Biochemist: What surface does the binder cover on our target, the transcriptional regulatory protein YedW from the Patescibacteria group?

The target sequence is: MKEEKDKKVILIVEDELPLQKVLTEKLSHEGYLIIQAYNGKEGFDLALREKPDLILLDILMPVMDGGAMLEKLRADEWGKKAKVIIITNLADKEADNETKKYDVNDFLIKSDCKITDIVKKINETLKN

The starting design, a 64-residue minibinder, is: MSFREKLAIETEAMLAETRIILKKVKKKHASLSSGEKRKYYARLVRKYSNREETLEYTLKLLAQ

Backbone model:
Amino acid sequence: MKEEKDKKVILIVEDELPLQKVLTEKLSHEGYLIIQAYNGKEGFDLALREKPDLILLDILMPVMDGGAMLEKLRADEWGKKAKVIIITNLADKEADNETKKYDVNDFLIKSDCKITDIVKKINETLKN
Amino acid sequence: MSFREKLAIETEAMLAETRIILKKVKKKHASLSSGEKRKYYARLVRKYSNREETLEYTLKLLAQ
């Protein structure tokens, strides 16, 4: 997707439709352009095609989990430098050590963060 | 009805269904002693627990 001159582009990879919808709505209100993906395969394809400024990724998804997506992304020349923030459940974090393997910009626990925390981390990650 | 109100109603309905399923799979898992069947139900408990947490989080975001 071509970049709008002033707006940063965020790809949100999240398989639970209600969460995807509310994140899209709230982050659009913050001035971001949102690309939606609902599984890891779709997320990977869109990341490489659209080259978003940041990827917000849920790593535990049923079809192609976000860990597998992240592994494939980091094998790509653009993808190895792509900015990624992971957001996930606490139990999934404790069971999953894949995030230590993949260089990511931040790791957020759903139960611990409000939308303002997500916005703050995105702003910090995208700052000049 | 607003976007957020419609989504909250939908999310609450999905959460209620998830809790019913989770109660049943937890009961079945607890009734099994060991083996592949118990491991299978443990995975289902994890799956539906994760879904419950995500839907609860979604409702919290919708309240903001």

Structural biologist: Its two helices lie across a target helix carrying Pro18, Leu19 and Val22, with Glu16, Lys21, Glu25 and Lys26 around them. The second binder helix also reaches the target's Asn89 and the stretch from Lys110 to Ile115. Every structure and effect I describe comes from a computer model's assessment of the interface, not from measurement.

Biochemist: With the starting design as the baseline, what happens if the binder's terminal Gln64 changes to Ile?

Structural biologist: Predicted binding is reduced. Gln64 rests against the target's Lys114 and hydrogen-bonds to the backbone of Ile115. Ile has no polar group for that bond, loses both contacts and only grazes the target's Lys26.

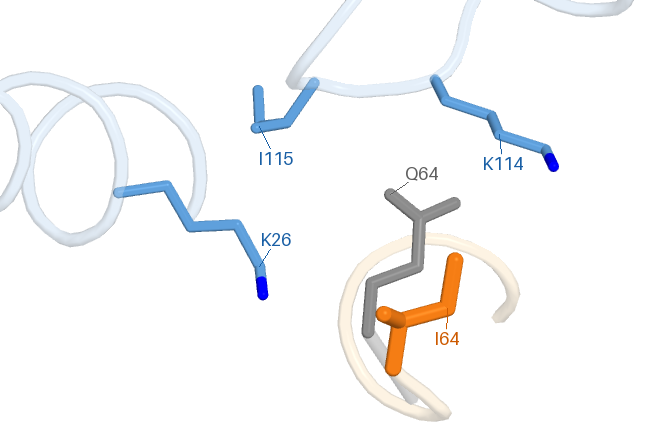
Gln64 to Ile near the target's Lys26, Lys114 and Ile115, with the old side chain gray, the new one orange and target residues blue. The close-ups each come from a single predicted structure, whose polar contacts are dashed; the discussion ignores those that don't recur across predictions.

Biochemist: How about Asn50 to Val with Lys60 to Arg, both in the second helix?

Structural biologist: The pair is expected to hurt. Asn50 hydrogen-bonds to the target's Asn89 through both side chain and backbone, whereas Val hardly reaches Asn89 or the target's Leu60. Arg improves on Lys's faint contact with the target's Ser111, bonding to the backbone there and at Lys110, and the binder's Glu53 gains a bond to Asn89. Those gains may not cover the loss, but the two changes cannot be judged separately.

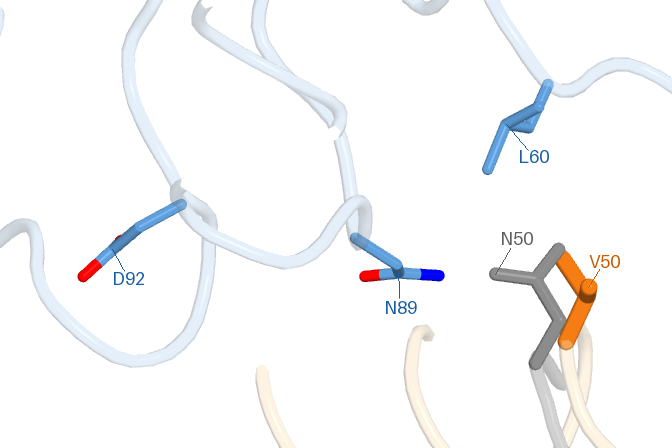
Asn50 to Val beside the target's Leu60, Asn89 and Asp92.

Biochemist: And Gln64 to Leu?

Structural biologist: This lowers predicted binding too. Like Ile, Leu gives up the target's Lys114 and Ile115 for a glancing touch on Lys26. Two differently branched hydrocarbons behave alike, suggesting that the missing polar group matters more than shape.

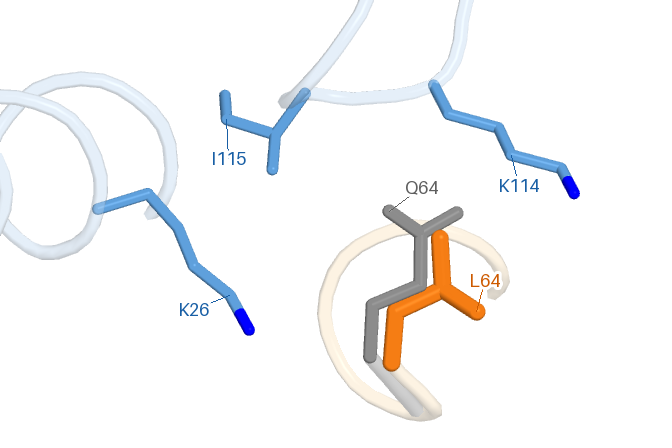
Gln64 to Leu with the target's Lys26, Lys114 and Ile115.

Biochemist: What does a candidate with Met14 to Val and Asn50 to Gln do?

Structural biologist: Its predicted binding is reduced. Met14, in the first helix, lies against the target's Pro18, and the shorter Val loses that contact. Gln50 keeps the backbone bond to the target's Asn89 and reaches Leu60, but its side chain bonds to Asp92 instead of Asn89. Either change could be responsible.

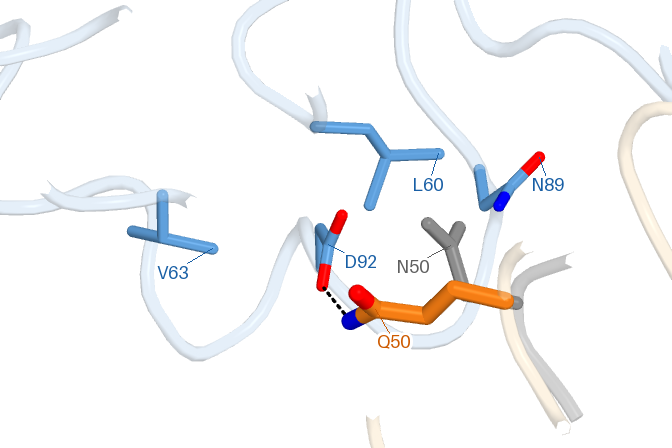
Asn50 to Gln among the target's Leu60, Val63, Asn89 and Asp92.

Biochemist: Take Glu10 to Ile, in the first helix.

Structural biologist: That is expected to hurt badly, and the binder can no longer be placed reliably. Glu10 only brushes the target's Lys21, so the contacts hardly explain such a drop. Perhaps its negative charge matters near that lysine.

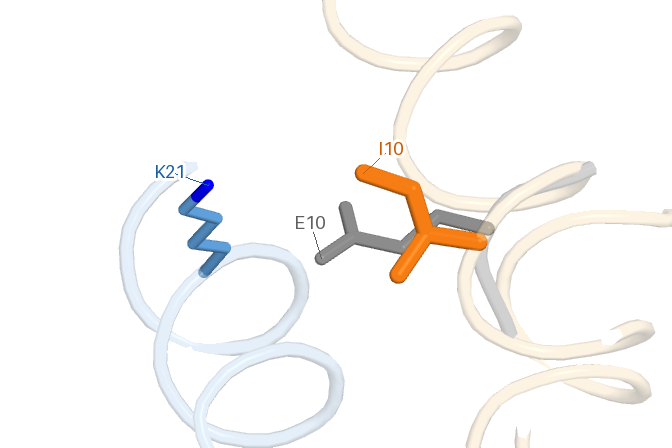
Glu10 to Ile near the target's Lys21, with the variant laid onto the earlier design's pose.

Biochemist: What about Phe3 to Leu together with Met14 to Pro?

Structural biologist: Predicted binding falls sharply, leaving no trustworthy arrangement of the complex. In the baseline, Phe3 lies against the target's Lys21 and Glu25, and Met14 against Pro18. Leu lacks the broad ring, and proline tends to break helices, so both are plausible causes.

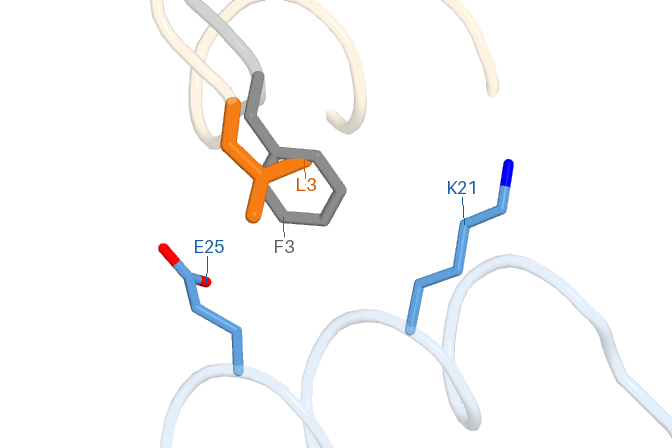
Phe3 to Leu beside the target's Lys21 and Glu25.

Biochemist: And Phe3 to Met on its own?

Structural biologist: Predicted binding is greatly reduced, again with an uncertain placement. This time the effect belongs to position 3. A flat ring probably covers the carbon stretches of the target's Lys21 and Glu25 better than a slender, flexible chain does.

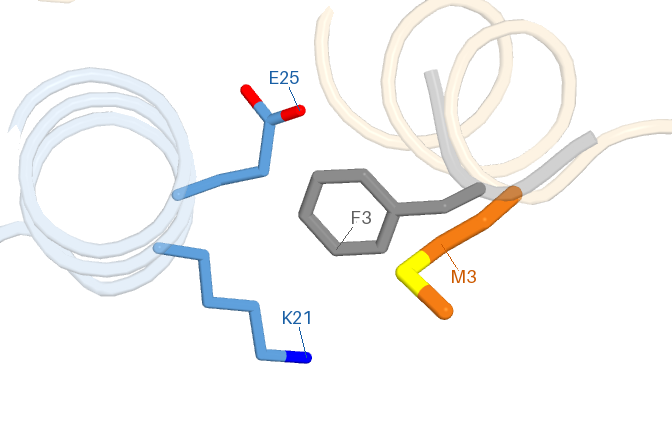
Phe3 to Met near the target's Lys21 and Glu25, with the variant laid onto the earlier design's pose.

Biochemist: What comes of reversing a charge in the second helix, Glu53 to Lys?

Structural biologist: It is expected to help, and this candidate becomes the baseline. Both side chains lean on the target's Asn89, so that contact does not explain the gain. A positive charge might suit a region that includes the target's Glu16 and Asp92, though Lys forms no salt bridge with either.

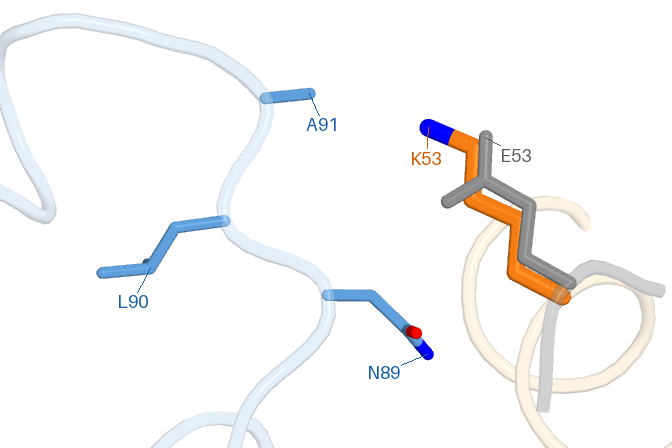
Glu53 to Lys next to the target's Asn89, Leu90 and Ala91.

Biochemist: From there, suppose Lys53 goes to Tyr and Tyr57 to Ser.

Structural biologist: Together they reduce predicted binding. Tyr57 sits against the target's Leu19, Ile87 and Lys110 and bonds to the Cys113 backbone. Ser keeps only Lys110 of these, although both new residues bond to the target's Ser111. The binder's Thr58 and Gln64 gain contacts, while Asn50 and Thr54 each lose a bond to Asn89, and Leu61 leaves Ile115. My inference is that the new polar contacts do not make up for the lost ring packing and bonds.

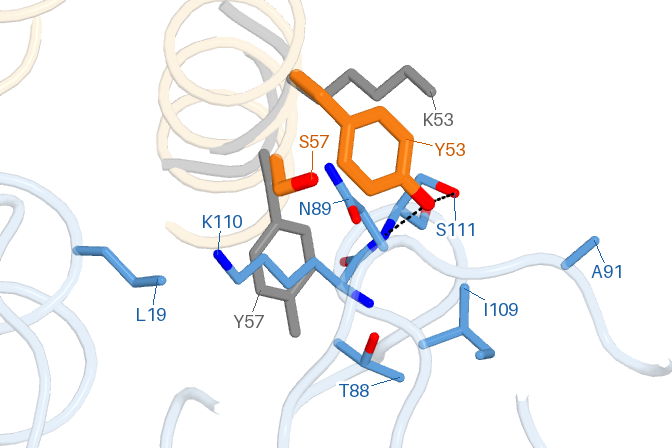
Tyr57 to Ser and Lys53 to Tyr, with target residues including Leu19, Asn89, Lys110 and Ser111.

Biochemist: How does Arg4 to Lys fare, in the first helix?

Structural biologist: Predicted binding is essentially unchanged, so Arg stays. Its starting salt bridge to the target's Glu25 is already absent in this baseline. Either residue puts a positive charge near the target's Lys26, so any repulsion presumably persists.

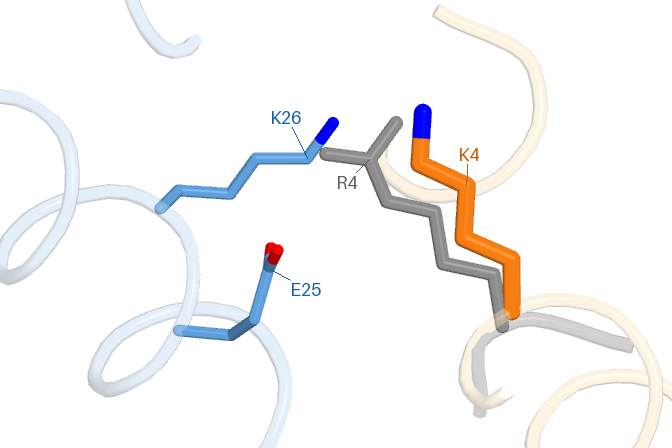
Arg4 to Lys near the target's Glu25 and Lys26.

Biochemist: What about Leu55 to Phe and Leu61 to Phe, in the second helix?

Structural biologist: They are expected to hurt severely. Phe55 adds the target's Glu16 to its Pro18 contact. Phe61 keeps the target's Val22 and Ile115 and adds Leu19, Lys114 and Ile118, but loses the backbone bond to Lys26. Meanwhile the binder's Leu7 comes off Val22, Tyr57 off Ile87, and Gln64 loses its bond to Ile115. The extra bulk seems to displace neighbors, though I cannot say which ring does more.

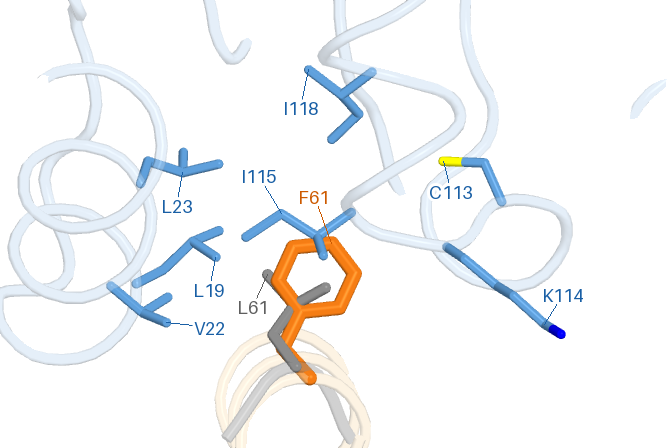
Leu61 to Phe among target residues including Leu19, Val22, Ile115 and Ile118.

Biochemist: And Phe3 to Val combined with Leu55 to Gln?

Structural biologist: Predicted binding drops. Val no longer reaches the target's Lys21 and Glu25, and Gln55 trades Pro18 for a faint touch on Glu16. The binder's Thr11 and Arg51 also lose their packing against Pro18 and Glu16, respectively. This fits a preference for the ring at position 3, but the contacts do not explain why the drop is milder than with Met alone.

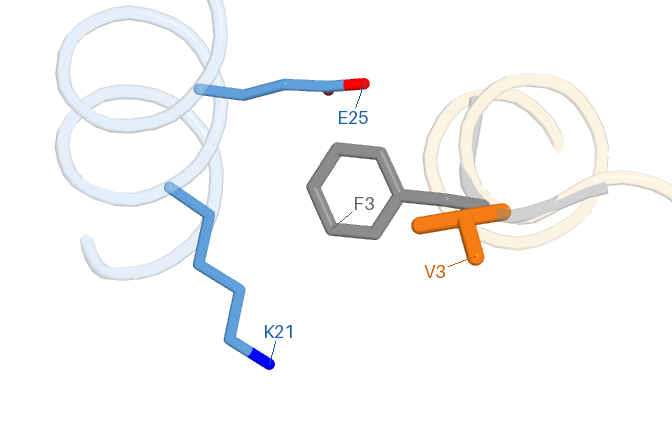
Phe3 to Val with the target's Lys21 and Glu25.

Biochemist: What if Thr58, in the second helix, changes to Leu?

Structural biologist: Predicted binding is much reduced, and no dependable pose emerges. Thr58 nestles against the target's Pro18 and Leu19, in the middle of the interface. Leu might seem suited to such nonpolar neighbors, but it is probably too large for the space, and it removes a hydroxyl.

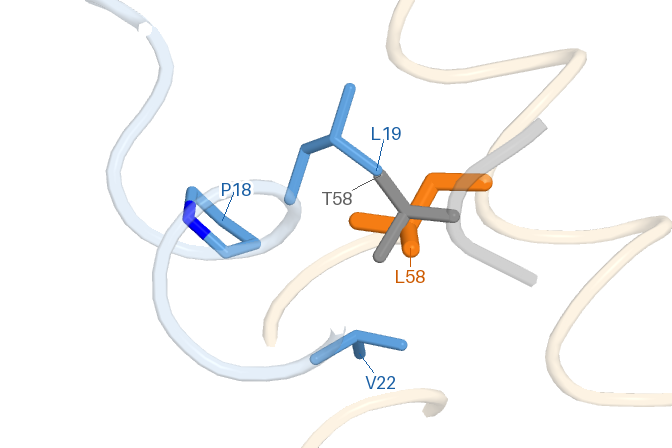
Thr58 to Leu beside the target's Pro18, Leu19 and Val22.

Biochemist: How about the binder's Ile21 to Lys with Gln64 to Glu?

Structural biologist: Predicted binding is improved, and both changes pass into the baseline. Position 21, in the first helix, makes no lasting target contact either way. Glu64 retains the contact with the target's Lys114 and the bond to Ile115, and its backbone now bonds to the target's Lys26. A negative charge between two lysines is a reasonable explanation, but Lys21 could contribute indirectly, for instance through the binder's fold.

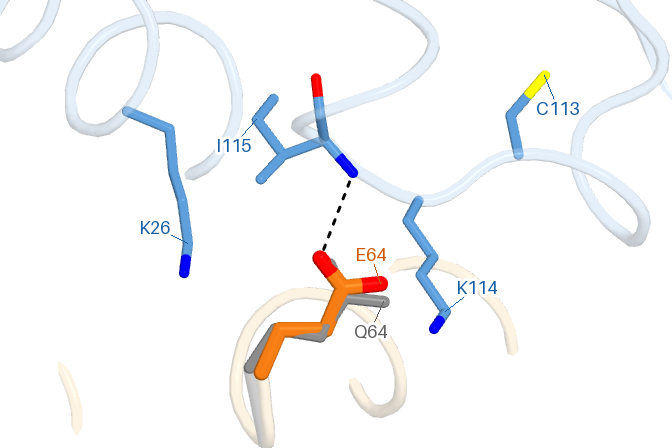
Gln64 to Glu with the target's Lys26, Cys113, Lys114 and Ile115.

Biochemist: What does Tyr57 to Phe do to that baseline?

Structural biologist: It makes little difference to predicted binding, and Tyr is kept. Phe still lies against the target's Leu19, Ile87 and Lys110, and now touches Cys113 without bonding to it. The binder's Lys60 takes up a bond to that backbone, while Asn50 slips off the target's Leu60. Alongside the Ser candidate, this suggests the ring matters more than the hydroxyl.

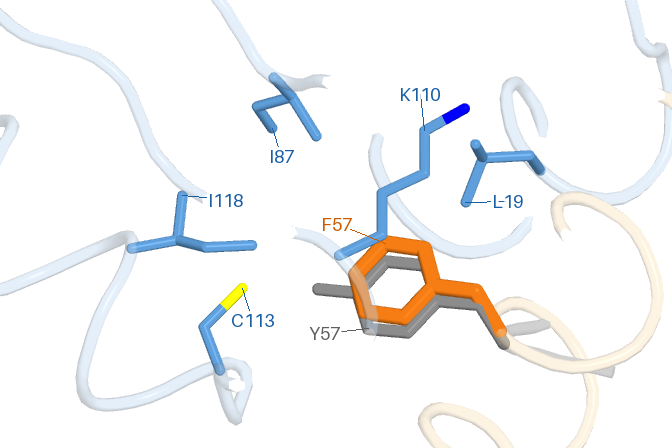
Tyr57 to Phe among the target's Leu19, Ile87, Lys110, Cys113 and Ile118.

Biochemist: And the binder's own Lys26 to Gln, with Lys37 to Glu?

Structural biologist: Predicted binding stays about level, so neither is adopted. These positions, one in each helix, have no stable contact with the target before or after, which probably explains the tolerance for altered charge.

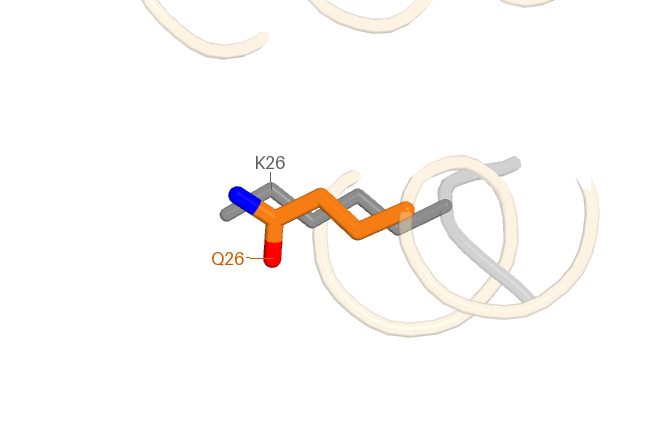
The binder's Lys26 to Gln, with no target residue close enough to be drawn.

Biochemist: What about Arg4 to Lys on the present baseline?

Structural biologist: Again it is expected neither to help nor to hurt, and Arg remains. The positive charge still sits near the target's Lys26. The binder's Leu61 gains contact with the target's Lys114 while Glu64 loses its backbone bond to Lys26, shifts that may offset each other.

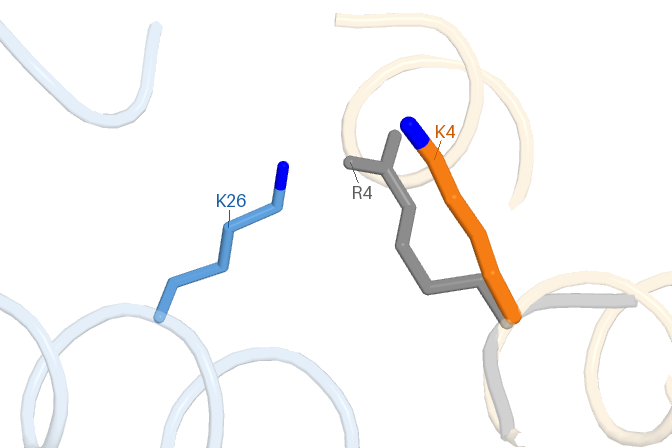
Arg4 to Lys beside the target's Lys26.

Biochemist: Which design comes out best overall?

Structural biologist: The one carrying Ile21 to Lys, Glu53 to Lys and Gln64 to Glu. Its predicted binding is improved over the start, and its interface is modelled with confidence.

Its sequence is: MSFREKLAIETEAMLAETRIKLKKVKKKHASLSSGEKRKYYARLVRKYSNREKTLEYTLKLLAE

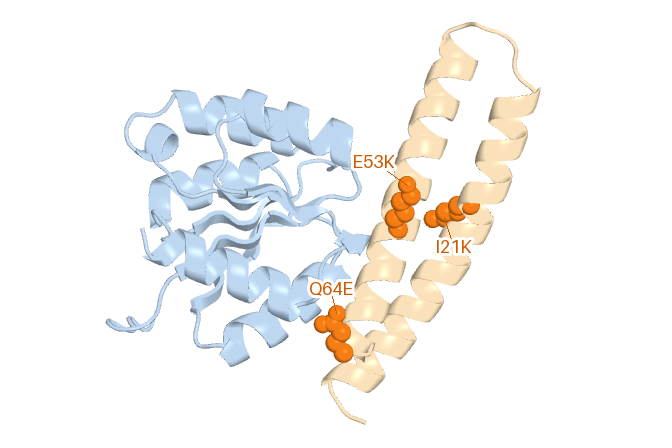
The whole final complex, with the target pale blue, the binder pale orange and the side chains that differ from the start as orange spheres.

Biochemist: So what does this target want from a binder?

Structural biologist: The predictions favor a close fit over the target's Pro18, Leu19 and Val22, supplied by the binder's Leu7, Thr11, Met14, Leu55, Thr58, Leu61 and Leu62. Position 58 appears to need a small side chain, and in the final model its Thr bonds to the Leu19 backbone. Aromatic rings are favored at binder positions 3 and 57: Phe over the target's Lys21 and Glu25, and Tyr or Phe against Leu19, Ile87 and Lys110.

Around that core, the predictions favor polar partners. The binder's Glu10 and Arg51 form salt bridges with the target's Lys21 and Glu16, respectively, while Asn50 and Thr54 bond to Asn89. Lys is preferred to Glu at binder position 53, and position 64 suits a polar residue, possibly best an acidic one, that can bond to the target's Ile115 backbone. The predictions argue against aliphatic replacements at binder positions 3, 10 and 64, Leu at 58, and paired aromatic rings at 55 and 61.